Designing a minibinder against nicotinamide-nucleotide amidase

A leucine on a target helix marks this site on a gammaproteobacterial nicotinamide-nucleotide amidase. Around it lie other leucines, alanines and prolines, along with polar residues that include a loop aspartate.

Target sequence: MLINSKIQQAAQTLGVLLQQRGATVAIAESCTGGAIAAAITAVSGSSAWLELGLVTYSNRFKEQLLNVPTALIAQHGVVSEPVVAQMLLGVCALSSADYGITVSGIAGPGGATAQKPVGTVCFSWGTPSDAIQATQCFQGDRDSVREQAVLFALAGLSQHLKSTG

Starting binder, 67 residues: QRVLTPAEQREARRRRLQRKARQAEAKIAEIRRQIETAGGEDRQDLEIELQAFQFLLKMARKQLAAL

Folding the sequences together gives this model.
């Protein structure tokens, strides 16, 4: 199971911050395979602040459900800050959530390119009008990369909420 | 800590969706003004952003119609 005590605490912290604001979140994940949503739903009462969790594992469903333009994926690759930024707008549109967390990455052992090694994970957090992105290159095997990505995704929205609130 | 009735919940959701629609409309108008003076990659980036907020507006309107 990818949900450890640090991830549990990060999900609990995020829930407190969102509930203080009367706000909701929606998630779109790829390489994390649903573990972000799982960490959130493990928190008692999270139905009050989680609207939607999607695992858009194929490019086709990033395009069809999240309205990510095909040309954007072709230009930047599916693991890229422009793509996760569009995924955020899409998941917020579908869910009407106030905030989004979106993640796309290369957990390995395959999938690397010359410019994007295994462990490269892109994130977006925020609202449709005020979102930030980041790229990390995590070390370790597939499970470790995914675990680190889940923690970073949850902590990142908490940090964004604190800095904007 | 009053529990809202179903009608009160629907009205709160309506107001929230109306606000999201107005925010998307304002953003669309802003982006269209920026496109008028942009060229090259900047224009392409703005057109992608425009499409995203048009999608947001479409979904907000769809959800309002379903209330």
């Amino acid at each position: 199971m990818l949900i450890n005590s640090k991830i549990q605490q990060a999900a609990q912290t995020l829930g407190v911050l969102l509930q203080q604001r009367g706000a909701t979140v929606a998630i779109a994940e790829s390489c994390t395979g649903g573990a972000i949503a799982a960490a959130i739903t493990a928190v008692s009462g999270s139905s009050a602040w989680l609207e939607l969790g999607l695992v858009t594992y194929s490019n086709r469903f990033k395009e069809q459900l999240l309205n990510v333009p095909t040309a954007l994926i072709a230009q930047h690759g599916v693991v890229s800050e422009p793509v996760v930024a569009q995924m955020l707008l899409g998941v917020c549109a579908l869910s009407s959530a106030d905030y989004g967390i979106t993640v796309s990455g290369i957990a390995g052992p395959g999938g690397a390119t010359a410019q994007k090694p295994v462990g490269t994970v892109c994130f977006s957090w925020g609202t449709p009008s005020d979102a930030i992105q980041a790229t990390q290159c995590f070390q370790g095997d597939r499970d470790s990369v995914r675990e680190q990505a889940v923690l970073f995704a949850l902590a990142g929205l908490s940090q964004h909420l604190k800095s904007t609130g | 800590q009053r529990v809202l009735t179903p009608a009160e919940q629907r009205e709160a959701r309506r107001r929230r969706l109306q606000r999201k629609a107005r925010q998307a409309e304002a953003k669309i108008a802003e982006i269209r003004r920026q496109i008028e003076t942009a060229g090259g990659e900047d224009r392409q980036d703005l057109e992608i952003e425009l499409q995203a907020f048009q999608f947001l507006l479409k979904m907000a309107r769809k959800q309002l119609a379903a209330l």

All structures and binding outcomes here come from computation, not experiment. The binder's first helix reaches target Ser96 and Asp98, while its second lies across target Leu89, Ala93 and Pro128. Each design is made from, and compared with, the best one so far, called the template. Edits always refer to the binder.

1. Problem: In the second helix, Ile48 only grazes target Pro69, Leu72 and Gln86. What does I48Y do? Solution: Computed binding goes up, and this design becomes the template. Tyr48 rests against target Pro69, Ala71 and Leu72, probably because its broad ring reaches a nonpolar patch that isoleucine cannot cover.

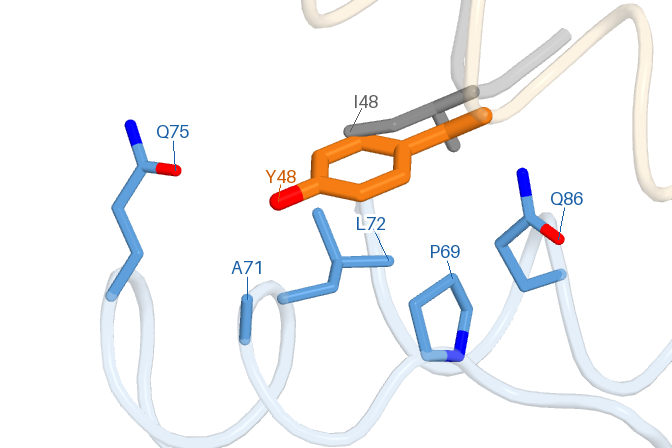
I48Y is shown with the old side chain gray, the new one orange, and target Pro69, Ala71, Leu72 and Gln86 blue. Dashes in these pictures mark polar contacts in a single prediction; the text follows the consensus of the predictions, so the two can differ.

2. Problem: Near the end of that helix, Gln63 hydrogen-bonds to target Ser96 and the backbone of Leu94. How does Q63F fare? Solution: The modelled interaction gets stronger, and the edit is kept. Phe63 gives up the hydrogen bonds and lies against target Leu94. Covering a leucine may be worth more than polar bonds for which water competes.

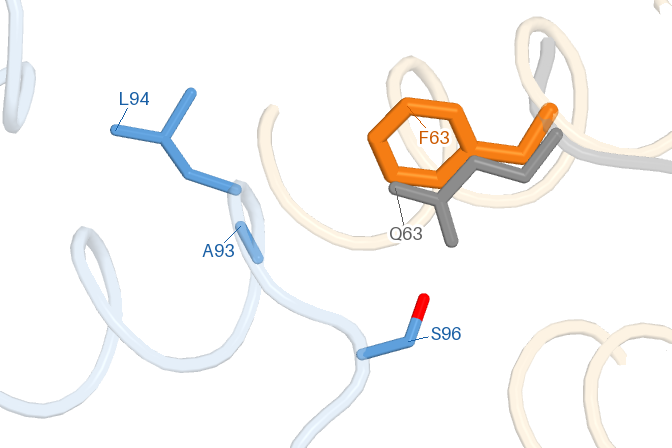
Q63F is shown beside target Ala93, Leu94 and Ser96.

3. Problem: Phe53, midway along the second helix, sits against target Leu89 and Pro128. What follows from F53L? Solution: Computed binding goes down sharply, so the template stays. Leu53 makes no lasting target contact, although binder Lys20 gains a hydrogen bond to the backbone of target Ala97. Leucine seems too short to bridge the surfaces that the ring spans.

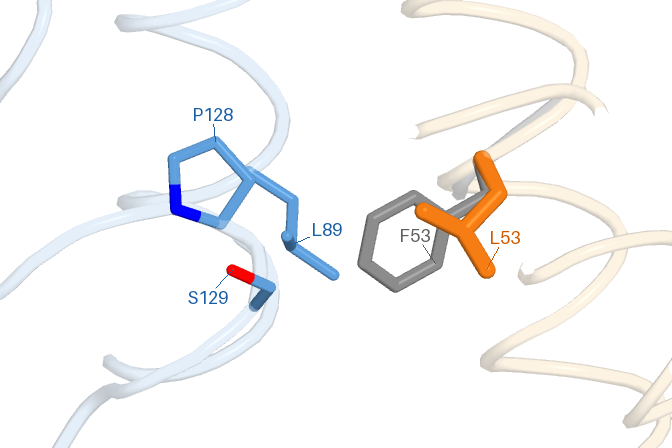
F53L is shown with target Leu89, Pro128 and Ser129.

4. Problem: In the second helix, Glu41 has no stable target contact and Met59 leans on target Ala93. What happens with E41D/M59L? Solution: The design is much less likely to bind, by the model, and is set aside. Asp41 stays unengaged and Leu59 meets target Ala93 and Leu94, but binder Phe55 loses touch with target Gly90 and Leu94. Branched leucine may disturb that nearby ring, though the two edits cannot be separated.

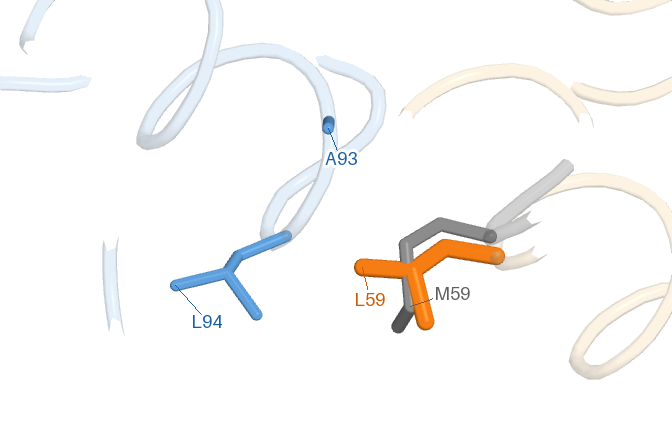
M59L is shown next to target Ala93 and Leu94.

5. Problem: What if M59V alone replaces the methionine resting on target Ala93? Solution: The edit is predicted to weaken binding greatly and is dropped. The model finds no reliable placement for the binder. Valine branches close to the backbone and favors helices less, so methionine's flexible reach and helical preference may both matter.

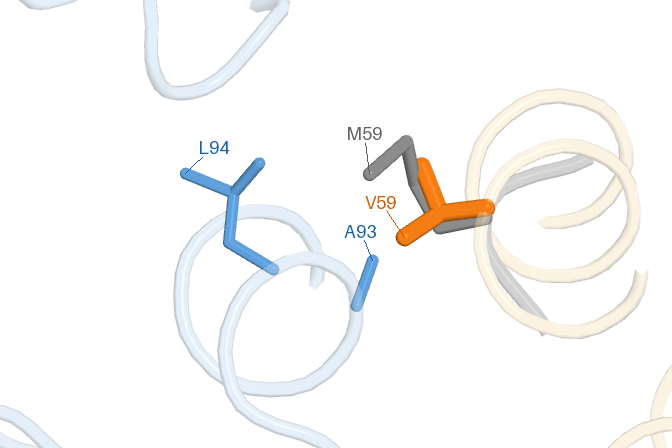
M59V is shown with target Ala93 and Leu94.

6. Problem: Phe63 covers target Leu94. How does F63V compare? Solution: The modelled interaction gets weaker, and Phe63 stays. Val63 merely brushes target Ser96, suggesting it is too small to cover the leucine. Gains elsewhere do not compensate: binder Lys20 bonds to the backbone of target Ser96, and binder Tyr48 contacts target Ala71.

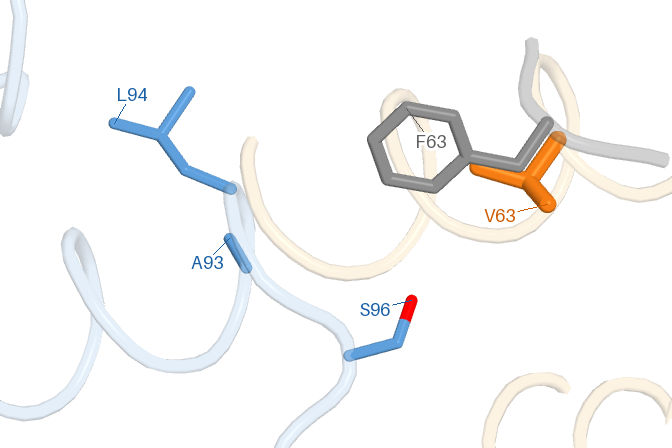
F63V is shown near target Ala93, Leu94 and Ser96.

7. Problem: Lys20, in the first helix, touches target Ser96 and forms a salt bridge with Asp98. What is the effect of K20E? Solution: Computed binding goes down, and the template is unchanged. Glu20 only skims target Ser96 and Ala97. The likely cause is charge reversal, which removes the bridge and puts an acid near target Asp98.

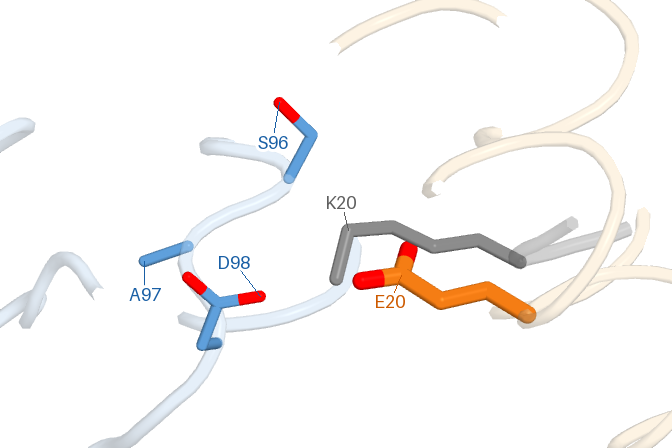
K20E is shown with target Ser96, Ala97 and Asp98.

8. Problem: Gln51, in the second helix, lightly touches target Asn67 and Pro69, while Phe53 spans target Leu89 and Pro128. What comes of Q51Y/F53M? Solution: The pair is predicted to weaken binding and is not kept. Tyr51 hydrogen-bonds to target Asn67 and lies against it and Pro69, but Met53 holds only target Pro128. Losing Leu89 may outweigh the new contacts, though neither edit is tested alone.

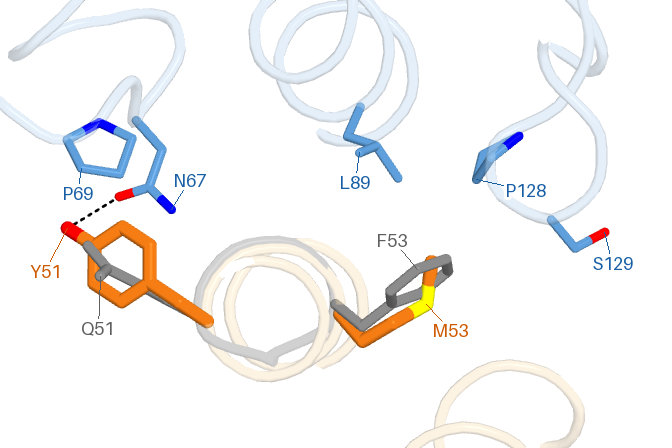
Q51Y/F53M is shown with target Asn67, Pro69, Leu89 and Pro128.

9. Problem: With Phe63 lying against target Leu94, what does F63G do? Solution: By the model, this design is less likely to bind, so the template stands. Gly63 has no lasting target contact, while binder Lys20 gains a bond to the backbone of target Ala97. As with valine, the missing cover over Leu94 is a plausible cause.

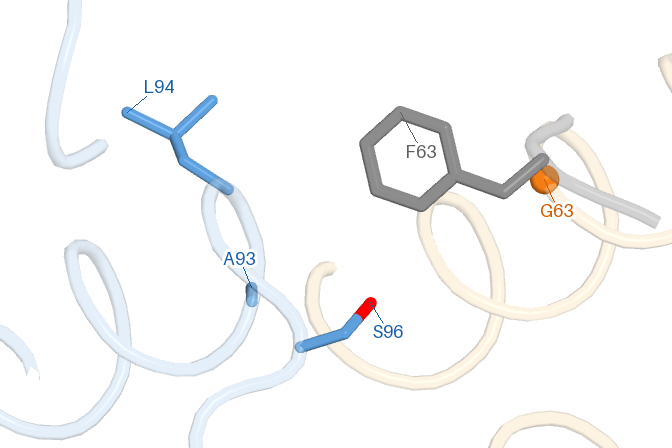
F63G is shown beside target Ala93, Leu94 and Ser96.

10. Problem: Ala52, in the second helix, sits against target Leu89. How does A52E fare? Solution: The modelled interaction gets far weaker, and the edit is discarded. No dependable bound arrangement emerges. Glutamate probably brings too much bulk, as well as a charge, to a close nonpolar contact.

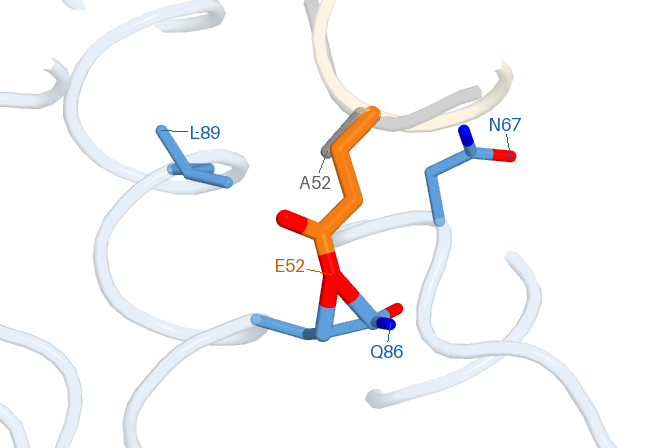
A52E is shown with target Asn67, Gln86 and Leu89.

11. Problem: What if A52I replaces the same alanine beside target Leu89? Solution: Computed binding goes down steeply, leaving the template as it is. Again the binder cannot be placed with confidence. Since isoleucine is nonpolar, size is the likelier problem shared with glutamate.

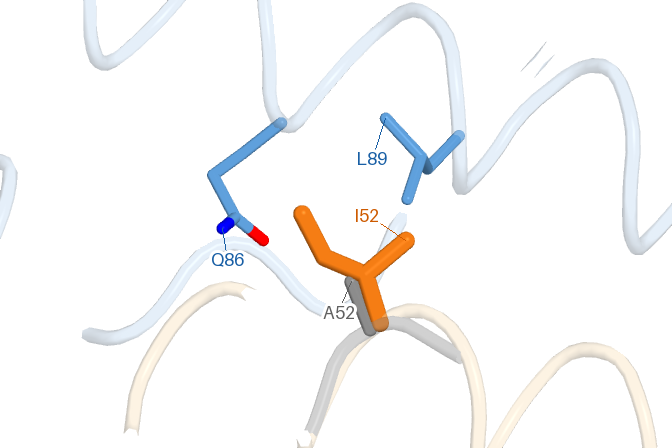
A52I is laid onto the earlier design's pose, beside target Gln86 and Leu89.

12. Problem: Tyr48 rests on target Pro69 and Leu72, and its backbone hydrogen-bonds to target Gln86. What follows from Y48Q? Solution: The design is far less likely to bind, by the model, and Tyr48 stays. No trustworthy pose is available to inspect. Both glutamine and isoleucine rank below tyrosine, suggesting that this patch prefers a large ring.

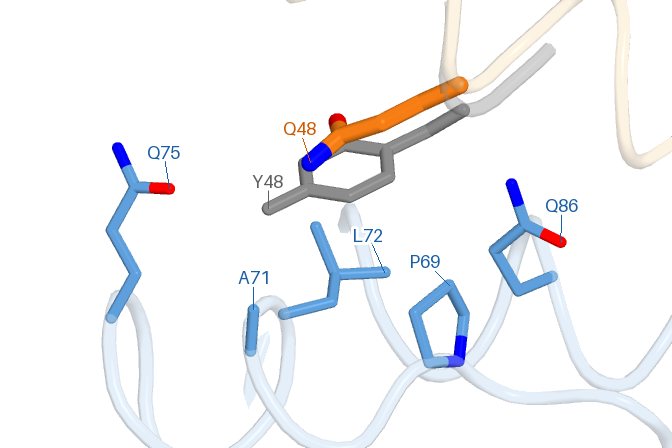
Y48Q is shown with target Pro69, Ala71, Leu72 and Gln86.

13. Problem: Lys20 pairs with target Asp98 and touches Ser96, while Phe55, in the second helix, covers target Asn67, Gly90, Ala93 and Leu94. What happens with K20E/F55D? Solution: The edits are predicted to weaken binding greatly, and both are dropped. Glu20 just grazes target Ser96, and Asp55 target Asn67 and Ala93. The binder shifts, and its Tyr48 loses the backbone bond to target Gln86. The fall exceeds that of K20E alone, implying an added cost for replacing the ring with a small acid.

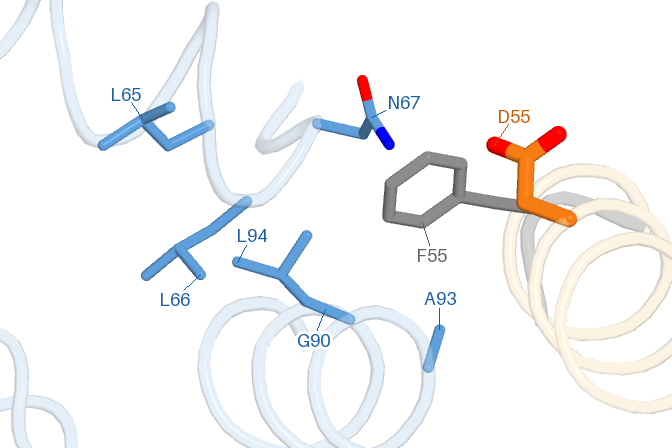
F55D is shown among target Asn67, Gly90, Ala93 and Leu94.

14. Problem: F53Y adds a hydroxyl to the ring touching target Leu89 and Pro128. What is its effect? Solution: Computed binding goes down a long way, so Phe53 remains. Tyr53 keeps both contacts and hydrogen-bonds to the backbone of target Pro128, while binder Tyr48 loses its backbone bond to target Gln86. These contacts do not readily explain so large a drop.

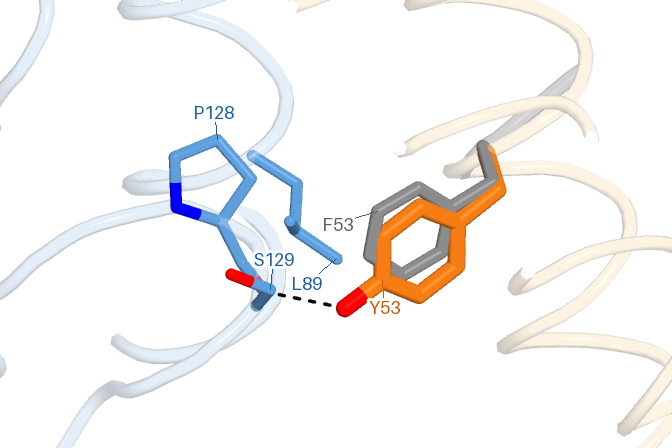
F53Y is shown next to target Leu89, Pro128 and Ser129.

15. Problem: In the second helix, Asp45 has no stable target contact and Glu49 only brushes target Gln86. How does D45Y/E49R compare? Solution: The modelled interaction gets stronger, and both edits enter the template. Tyr45 settles against target Leu72 and Pro82, while Arg49 lightly touches target Gln86 and Leu89. The ring may extend the nonpolar interface, and removing two acids may also help, but neither edit can be credited alone.

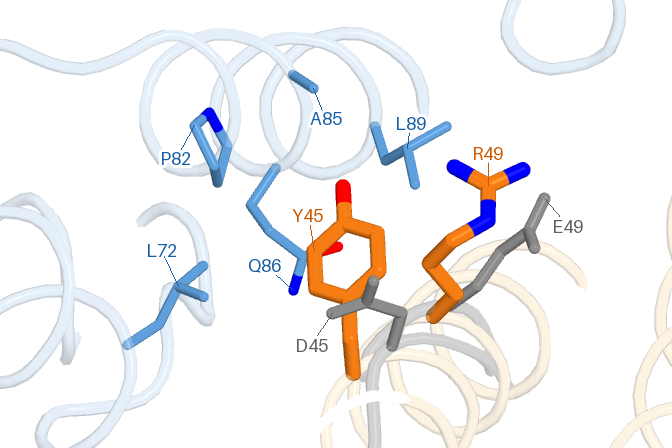
D45Y/E49R is shown with target Leu72, Pro82, Ala85, Gln86 and Leu89.

16. Problem: Ala52 still sits against target Leu89. What does A52G do? Solution: It is predicted to strengthen binding and is kept. Gly52 only skims target Gln86 and Leu89, but binder Arg49 now lies on Leu89 and hydrogen-bonds to the backbone of target Ala85. Binder Tyr48 picks up target Ala71, while binder Met59 loses a contact with target Leu94. Glycine usually destabilizes helices, yet removing the methyl may let the partners sit closer, which fits the results for larger residues here.

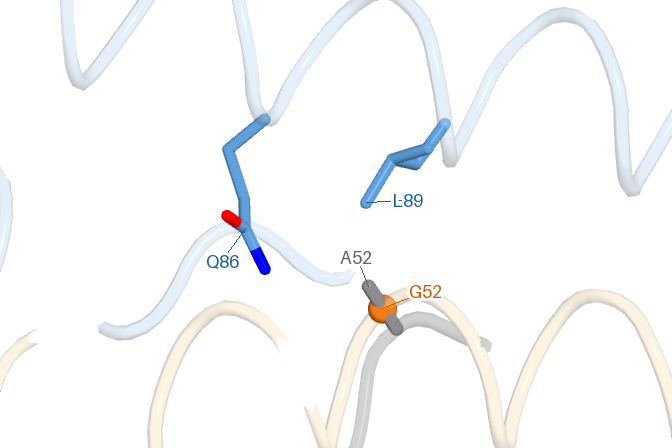
A52G is shown beside target Gln86 and Leu89.

The best design overall carries D45Y/I48Y/E49R/A52G/Q63F. Its computed binding is far above that of the start, and its interface is predicted with confidence.

Final sequence: QRVLTPAEQREARRRRLQRKARQAEAKIAEIRRQIETAGGEDRQYLEYRLQGFQFLLKMARKFLAAL

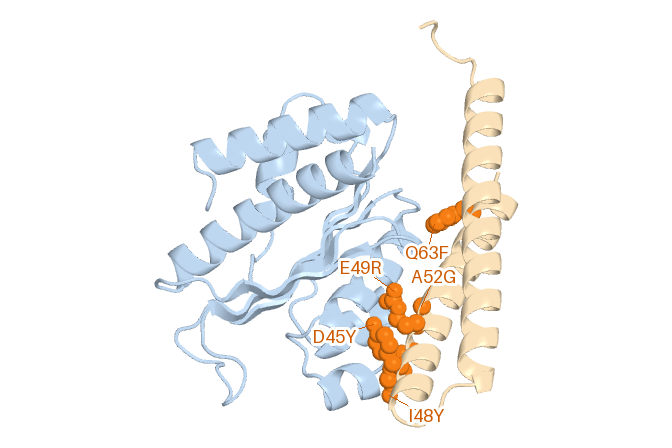
The whole final complex is shown with the target pale blue, the binder pale orange, and side chains that differ from the start as orange spheres.

For this target, the predictions favor a helix rich in aromatic side chains: Tyr48 on target Pro69, Ala71 and Leu72, Phe53 on target Leu89 and Pro128, Phe55 around target Gly90 and Ala93, and Phe63 on target Leu94. Binder Leu56 and Met59 complete this nonpolar face, and Tyr45 and Arg49, favored as a pair, extend it toward target Pro82 and Ala85. Binder position 52 does best as glycine, while positive Arg16 and Lys20 on the first helix pair with target Asp98. The predictions disfavor bulk at binder position 52, acids at 20 or 55, valine at 59, smaller replacements for the rings at 48, 53 and 63, and even an added hydroxyl at 53.